The target is a gammaproteobacterial dolichol-phosphate mannosyltransferase/apolipoprotein N-acyltransferase, or possibly one domain of it: MKTLVFFATYNEAGNVQSMIDRIAESTPHADILVVDDNSKDGTLDILESLTRPNLKVVVRPGKLGLGTAHLLAWKYAIHHGYDILVTMDGDHSHDPADIPHLINRLNDNTDLVIGSRYAKGGQCDYTGYRLRVSQAANLASRLLLGIKLSEFTTSFRAFRVNRLNAIDFDALVVGGYSFFLTVIVQAHRHGLRVAEHPIHFHERNAGVSKIPPLEIFRGMANLVRLACVTHLTRVSDAFDNSPLDCEQCSGDSSLMRIRSRTAGKHAKDEICLHCGDAKHGITAQ

The starting design is a 65-residue helical minibinder: MTEEERLRRELRDFVLYLFTETRNGRLDEEDYEEFKEFLDKSDLPVLIIFVLVFAIFYAVYRRLR

Predicted complex (target, then binder):
């Protein structure tokens, strides 16, 4: 099974080398994709110094949002013929030793495995306010969406790559935590079989800042919107995930465009997941 | 019992009511009991957040149903 492990970086100079080493140790047969959003803290110098045949580094011109980095990884995995894609955080919050366990849960009956902090046997090192907010968000997601999972918002996931095109990529161009939740909603609605594997989530630095109240409100609004969509609309099979060329990019990256569902009454914008080049798409009659 | 404890109980009961109403007769008993246990251990800010989320969803659900 040809396997890709992906994580995104922005100013992770203290973590990136050791994350790559730990992934290579736990999953020595996998290729590693790192998408860096133009780090300024020495991360890129470290990545450039690494000479690994199974390491691919993609540098974007700036922060284009975590969801677009994940979609880039999806399209990369499809384009290069991978069988398995594992996504994760690059700051040691997710333990690379869990990667083989997520992969082993992918079988003929499972299309997506979620590393779950809150499934039985899982553990989350958040404390206090941050833990309560995270627990509340995941429970509310389960209850409002009617999807029997314990974890909706973590990035630590393993996918059967040949099932990714069953999801409408245009519906996934969203910001922040909405991407991870939307992926599960789309997977569920399109009949992907989803399983959880308990993980221990590690907090790298004690005293992580409280989530700003505006971010909580935004998260609540997005959850209600997704719940309404899930319960009140039918899933659409009329979508097109075909690659789109980018005139600004060359080689493999030229296939990384996607239609954006940004604000616009009469047209969908196009965006390159690699360079961020944006065009207003005009729908042919 | 303090006014805060009374308010917490009232908010908890209201959230559970809203949850039950959005199930349209398809209430999962395991989900209900887990939710009740979570709410019983929740402080006032968490309960307020759940009231807002479930009340907004219930209002939209009723309008679009």
């Amino acid at each position: 099974m040809k396997t890709l492990v992906f994580f995104a970086t922005y100013n992770e100079a203290g973590n990136v080398q050791s994350m790559i080493d730990r992934i290579a140790e736990s999953t020595p047969h996998a290729d590693i994709l790192v998408v860096d959003d133009n780090s300024k803290d020495g991360t890129l110098d470290i990545l450039e110094s690494l000479t690994r045949p199974n390491l691919k580094v993609v540098v974007r011109p700036g922060k284009l949002g975590l969801g677009t980095a994940h979609l880039l990884a999806w399209k990369y995995a499809i384009h290069h013929g991978y069988d398995i894609l594992v996504t994760m955080d690059g700051d040691h919050s997710h333990d690379p030793a869990d990667i083989p366990h997520l992969i082993n849960r992918l079988n003929d009956n499972t299309d997506l495995v979620i590393g779950s902090r809150y499934a039985k046997g899982g553990q989350c090192d958040y404390t206090g306010y941050r833990l309560r907010v995270s627990q509340a968000a995941n429970l509310a997601s389960r209850l409002l969406l009617g999807i029997k999972l314990s974890e909706f918002t973590t990035s630590f996931r393993a996918f059967r790559v040949n099932r990714l095109n069953a999801i409408d990529f245009d519906a996934l161009v969203v910001g922040g935590y909405s991407f991870f939740l939307t992926v599960i909603v789309q997977a569920h609605r399109h009949g992907l079989r989803v399983a959880e594997h308990p993980i221990h989530f590690h907090e790298r630095n004690a005293g992580v800042s409280k989530i700003p109240p505006l971010e909580i409100f935004r998260g609540m609004a997005n959850l209600v919107r997704l719940a309404c969509v899930t319960h009140l609309t039918r899933v659409s099979d009329a979508f097109d995930n075909s690659p789109l060329d980018c005139e600004q990019c060359s080689g493999d990256s030229s296939l990384m465009r996607i239609r954006s569902r940004t604000a616009g009454k009469h047209a969908k914008d196009e965006i390159c997941l690699h360079c961020g080049d944006a065009k207003h798409g005009i729908t042919a009659q | 019992m303090t006014e805060e404890e009374r308010l917490r109980r009232e908010l908890r009961d209201f959230v559970l009511y809203l949850f039950t109403e959005t199930r349209n007769g398809r209430l999962d008993e395991e989900d209900y009991e887990e939710f009740k246990e979570f709410l019983d251990k929740s402080d006032l800010p968490v309960l307020i957040i759940f009231v807002l989320v479930f009340a907004i969803f219930y209002a939209v659900y009723r309008r679009l149903r």

The site is a largely hydrophobic helical surface formed by target residues 129–144 and 220–232, with positive charges at R132, R142 and the loop residue K148. Below, residues numbered up to 65 are the binder's, and higher numbers are the target's. All structures and outcomes here are computed, and none has been measured.

We begin with R23D+D31Q+K41G, for which the predicted result is a large loss of binding. R23, on helix 1, donates a hydrogen bond to the backbone of L143, and D31, on helix 2, pairs with R142 and K148. The replacements can do neither job in the same way, and glycine may loosen helix 2. The variant has no reliable placement, so these are only inferences.

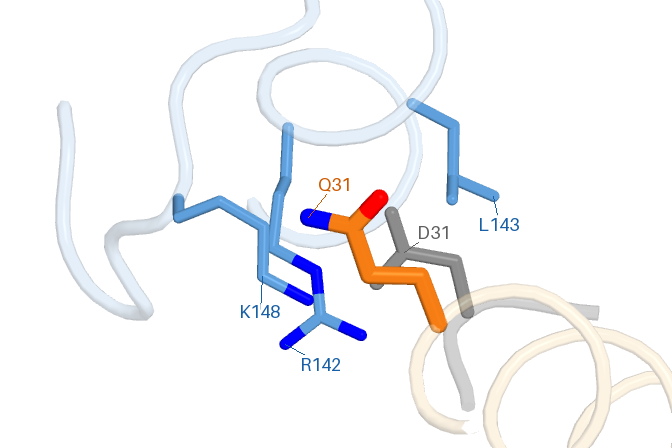
D31Q, laid onto the earlier pose near R142, L143 and K148, with the old side chain gray, the new one orange and target residues blue. These views use one predicted model apiece and draw its polar contacts as dashes; the text goes by what most predictions agree on, which may be fewer bonds.

Scoring F38N+V46L suggests much poorer binding. F38, on helix 2, covers A136 and L139, while V46, on helix 3, has no consistent partner. The model cannot settle on a complex, and I suspect the small, polar asparagine on that greasy patch.

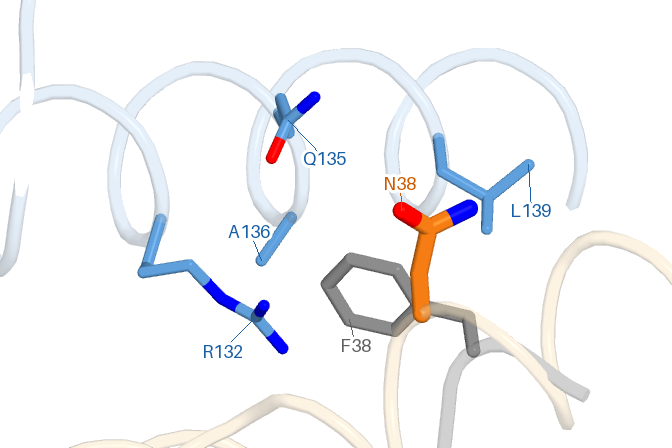
F38N beside R132, Q135, A136 and L139.

As I read the prediction, D28E+F50Y+V53L is a loss for binding. In the loop, E28 keeps the K148 salt bridge. On helix 3, Y50 adds hydrogen bonds to the backbone of A136 and A140, and L53 reaches beyond M220 to L144 and L223. These richer contacts don't explain the decline.

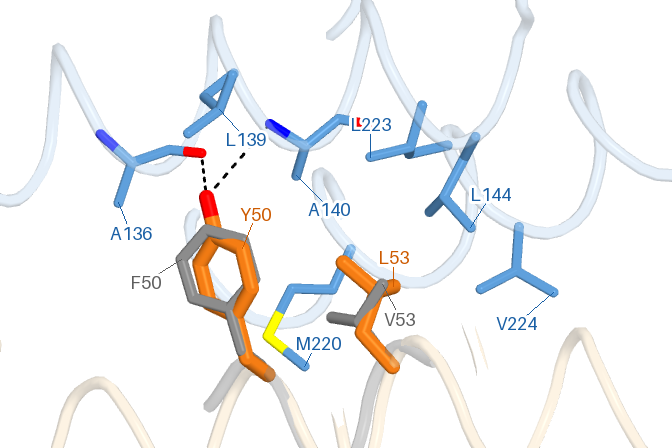
F50Y and V53L among A136, A140, L144, M220 and L223.

Were the binder to take on V46I, the modelled result would be a large improvement. Isoleucine reaches V133, which valine does not, so one extra carbon apparently closes a hydrophobic gap. Elsewhere, K41 gains a backbone hydrogen bond to R132, and V53 meets L144. This becomes the working design.

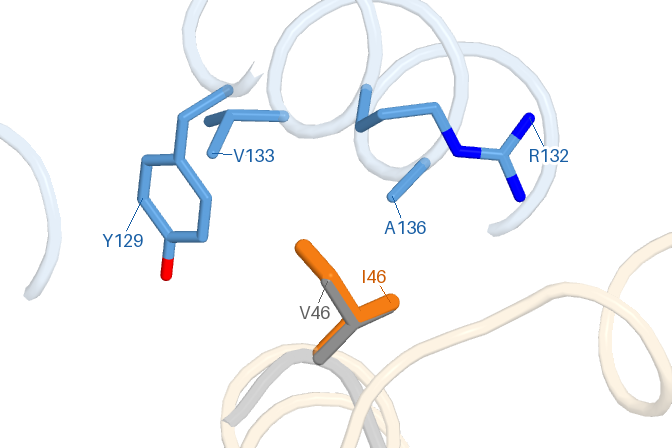
V46I near Y129, R132, V133 and A136.

For F38L+F54N+I56L, the calculation suggests much weaker binding, and it yields no trustworthy pose. F38 now spans R132, Q135, A136 and L139, and F54 lies against L143 and L144, whereas I56 only grazes V224. Losing two well-seated rings at once is the likely cost.

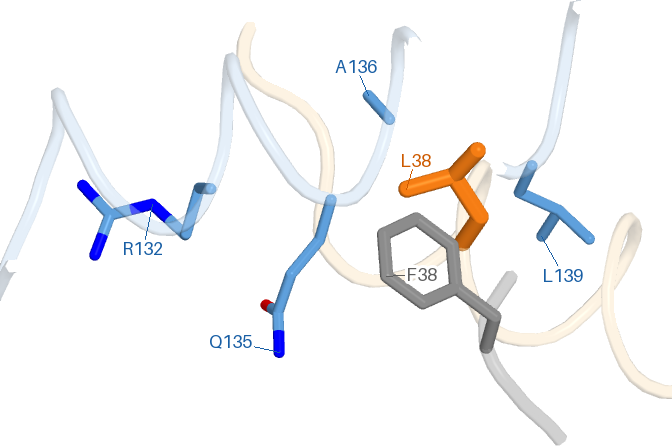
F38L beside R132, Q135, A136 and L139.

I read F19W+E34L+F35R as a large predicted loss, again without a dependable complex. F19 and F35 both rest on L143, with F35 also touching L139, and E34 pairs with R142. Arginine at 35 would bring a charge onto leucines and near another arginine, a plausible culprit, although the three mutations can't be separated.

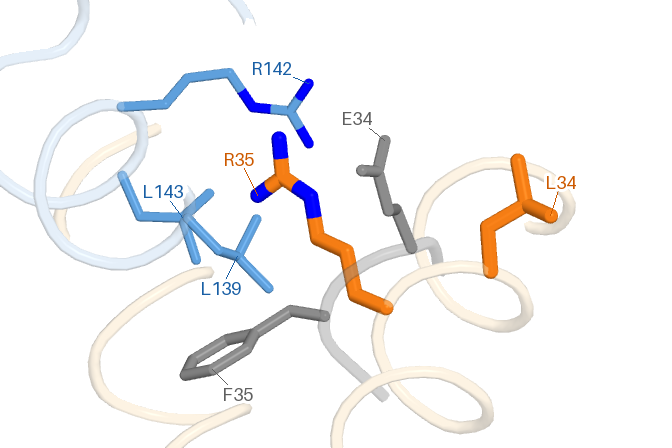
F35R and E34L, laid onto the earlier pose near L139, R142 and L143.

With E34W+P45W, the expected result is a loss of binding. W34 trades the R142 salt bridge for nonpolar contact with L139 and R142, and W45 covers Y129 and V133, where proline merely brushes Y129. But I46 loses V133 and F38 loses R132, so the bulky rings may be displacing better contacts.

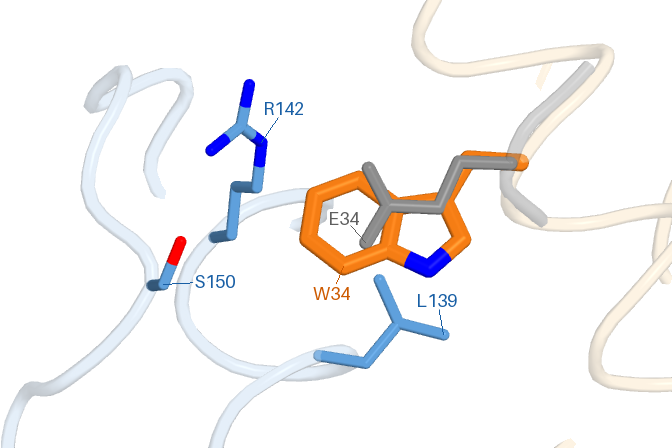
E34W beside L139, R142 and S150.

Scoring K41I+V53F points to much poorer binding. I41 gives up the backbone hydrogen bond to R132. F53 keeps M220 but exchanges L144 for F217, A221 and V224, and I46 again comes off V133. Perhaps the ring is too large to let helix 3 sit as before.

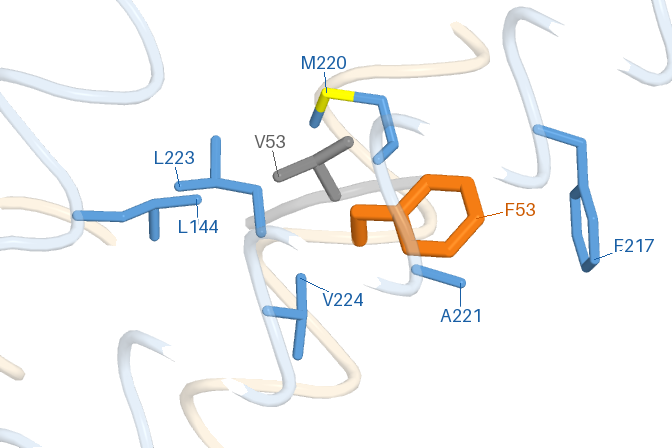
V53F among L144, F217, M220, A221 and V224.

The way I see it, R23F+E34M+K41S is a predicted gain. F23 swaps the hydrogen bond to L143 for contact with L144 and H231. Flexible M34 lies along L139 and R142, so the salt bridge at 34 appears dispensable. S41 keeps the backbone bond to R132 and adds another hydrogen bond to it. Any of these could be helping, and all three enter the working design.

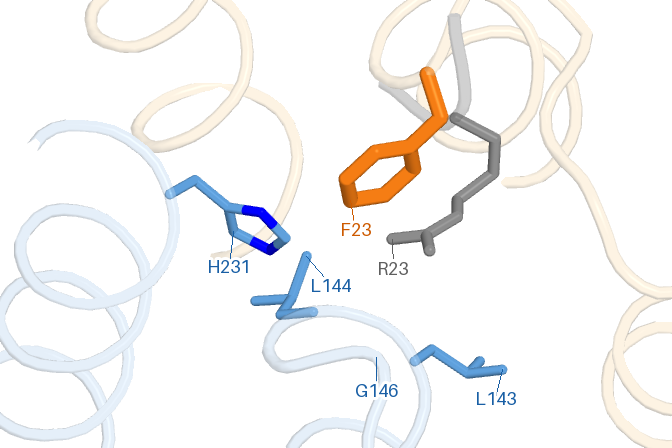
R23F near L143, L144, G146 and H231.

Were the binder to adopt D31S+M34I+I49L, binding would be expected to fall sharply. S31 offers only a hydrogen bond to R142, where aspartate bridges both R142 and K148 and touches L143. Branched I34 scarcely reaches methionine's partners, while L49 keeps M220. Helix 2 probably loses its hold on the charged edge, and F23 and F54 shed contacts too.

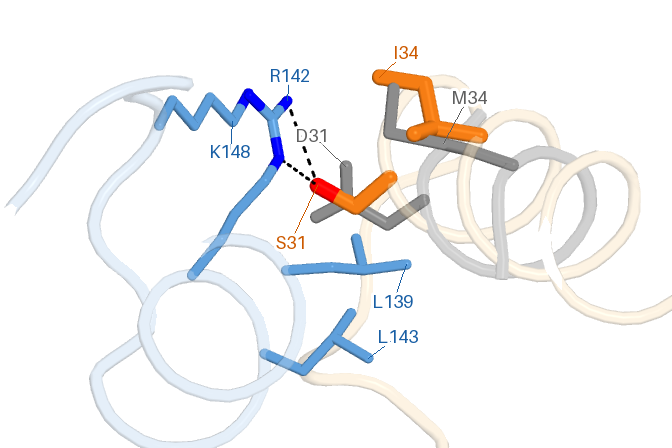
D31S and M34I beside L139, R142, L143 and K148.

The scoring of F23G+V60H suggests much weaker binding. Glycine leaves nothing to meet L144 and H231, and H60 contacts V224 where valine sits on C228. Some new contacts form, but F54 loses both L143 and L144, and Y61 loses H231, which looks like a shift of the whole binder.

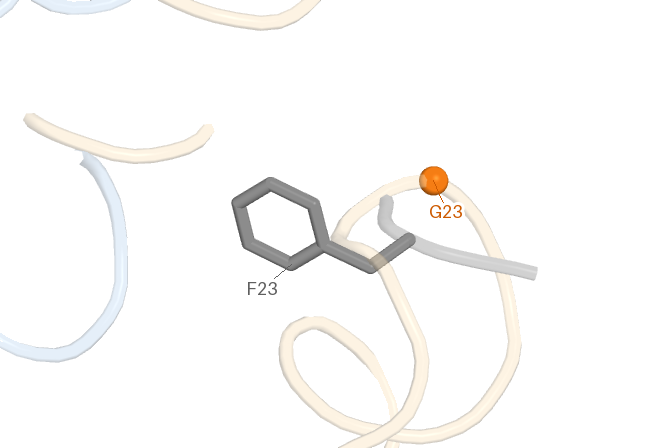
F23G, with the old binder laid onto the new pose and no target residue close enough to draw.

By my reading, F38L+P45R is a large computed loss, with no credible pose. Proline contributes little direct contact, though arginine would add positive charge near the R132 end of the site. Every variant lacking F38 has fared this way, which argues for the ring, but it has never been changed alone.

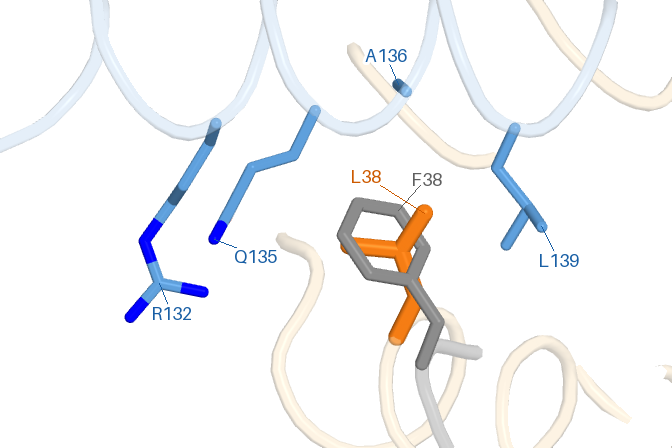
F38L against R132, Q135, A136 and L139.

If the binder takes on V60A+Y61F, the predicted result is essentially no change. Near the end of helix 3, A60 retains only a glancing touch on C228, while F61 meets H231 and L232 just as tyrosine does. Neither valine's bulk nor the hydroxyl seems to matter much, and the working design stands.

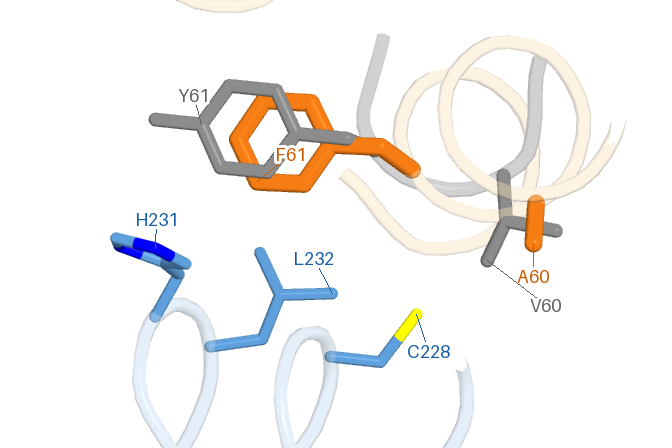
Y61F and V60A near C228, H231 and L232.

Scoring F50Y+R65E suggests about the same binding. Y50 hydrogen-bonds to the backbone of A136 but lets go of A140, perhaps an even trade, and residue 65 only skims L232 with either charge. Neither is kept. Tyrosine's tolerance here hints that D28E or V53L causes the earlier decline, though the background differs.

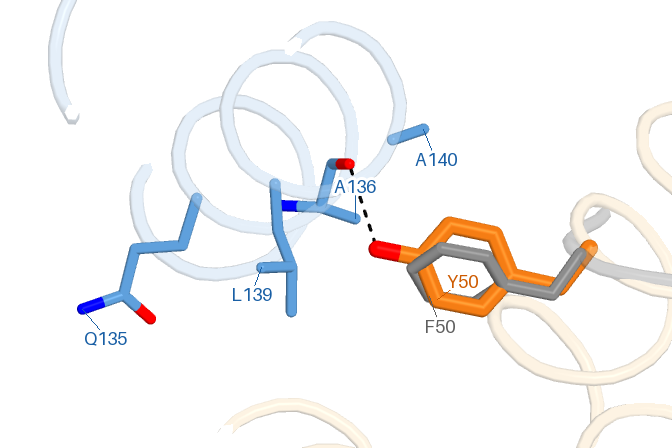
F50Y beside Q135, A136, L139 and A140.

To my eye, F19Y+F35L is a gain in predicted binding. Y19 stays on L143, and L35 keeps L143 while releasing L139. F23 also loses L144, and F50 loses A140, so the contacts don't account for the improvement. Both mutations pass into the working design.

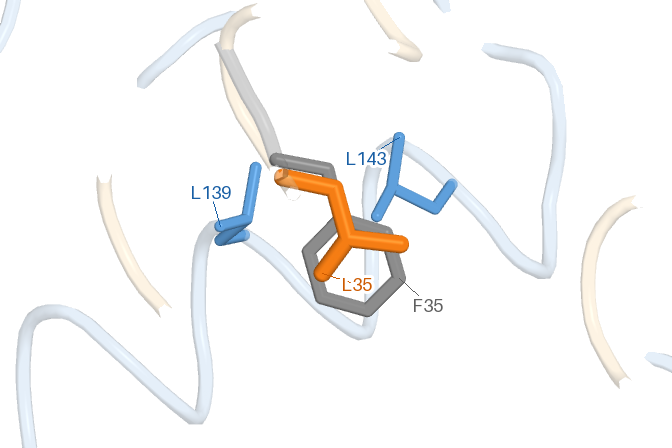
F35L next to L139 and L143.

Were the binder to carry F23H, the modelled result would be a loss of binding. Phenylalanine rests against H231, whereas histidine leaves it and just brushes L143. New contacts from I49 to M220 and F57 to H231 don't compensate. This single mutation suggests that the position prefers a nonpolar ring.

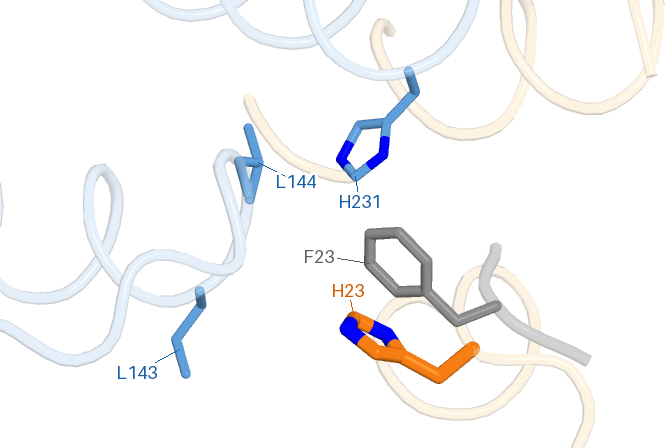
F23H near L143, L144 and H231.

The best design overall carries F19Y+R23F+E34M+F35L+K41S+V46I, and it has a confidently modelled interface and far better predicted binding than the start: MTEEERLRRELRDFVLYLYTETFNGRLDEEDYEMLKEFLDSSDLPILIIFVLVFAIFYAVYRRLR

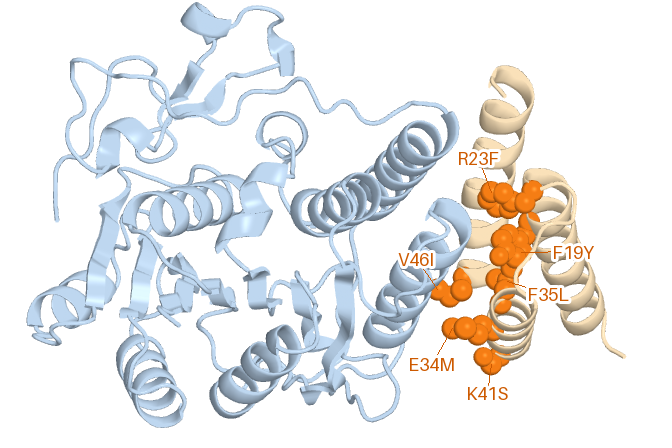
The final complex, with the target pale blue, the binder pale orange and the side chains that differ from the start as orange spheres.

For this target, the predictions favor a broad hydrophobic face with polar anchors at its edges. The rings of F38 over A136 and L139, and of F54 against L143 and L144, look worth keeping, as does the untested F57 between L144 and the 224–228 stretch. The clearest single-mutation preferences are isoleucine over valine at 46, reaching V133, and phenylalanine over histidine at 23, beside H231. Around L143, an aromatic at 19 and leucine at 35 do well, as does methionine at 34 along L139 and R142. At the edges, the models favor aspartate at 31 for R142 and K148, an acid at 28 for K148, and serine at 41 for R132. Positions 50, 60, 61 and 65 tolerate the changes tried.

The things to avoid, on evidence from combined mutations, are charged or small polar side chains in the hydrophobic center, loss of the acid at 31, glycine at 23, and extra bulk at 45 or 53. Additional contacts are no guarantee of better predicted binding, especially when they come at the expense of I46 on V133.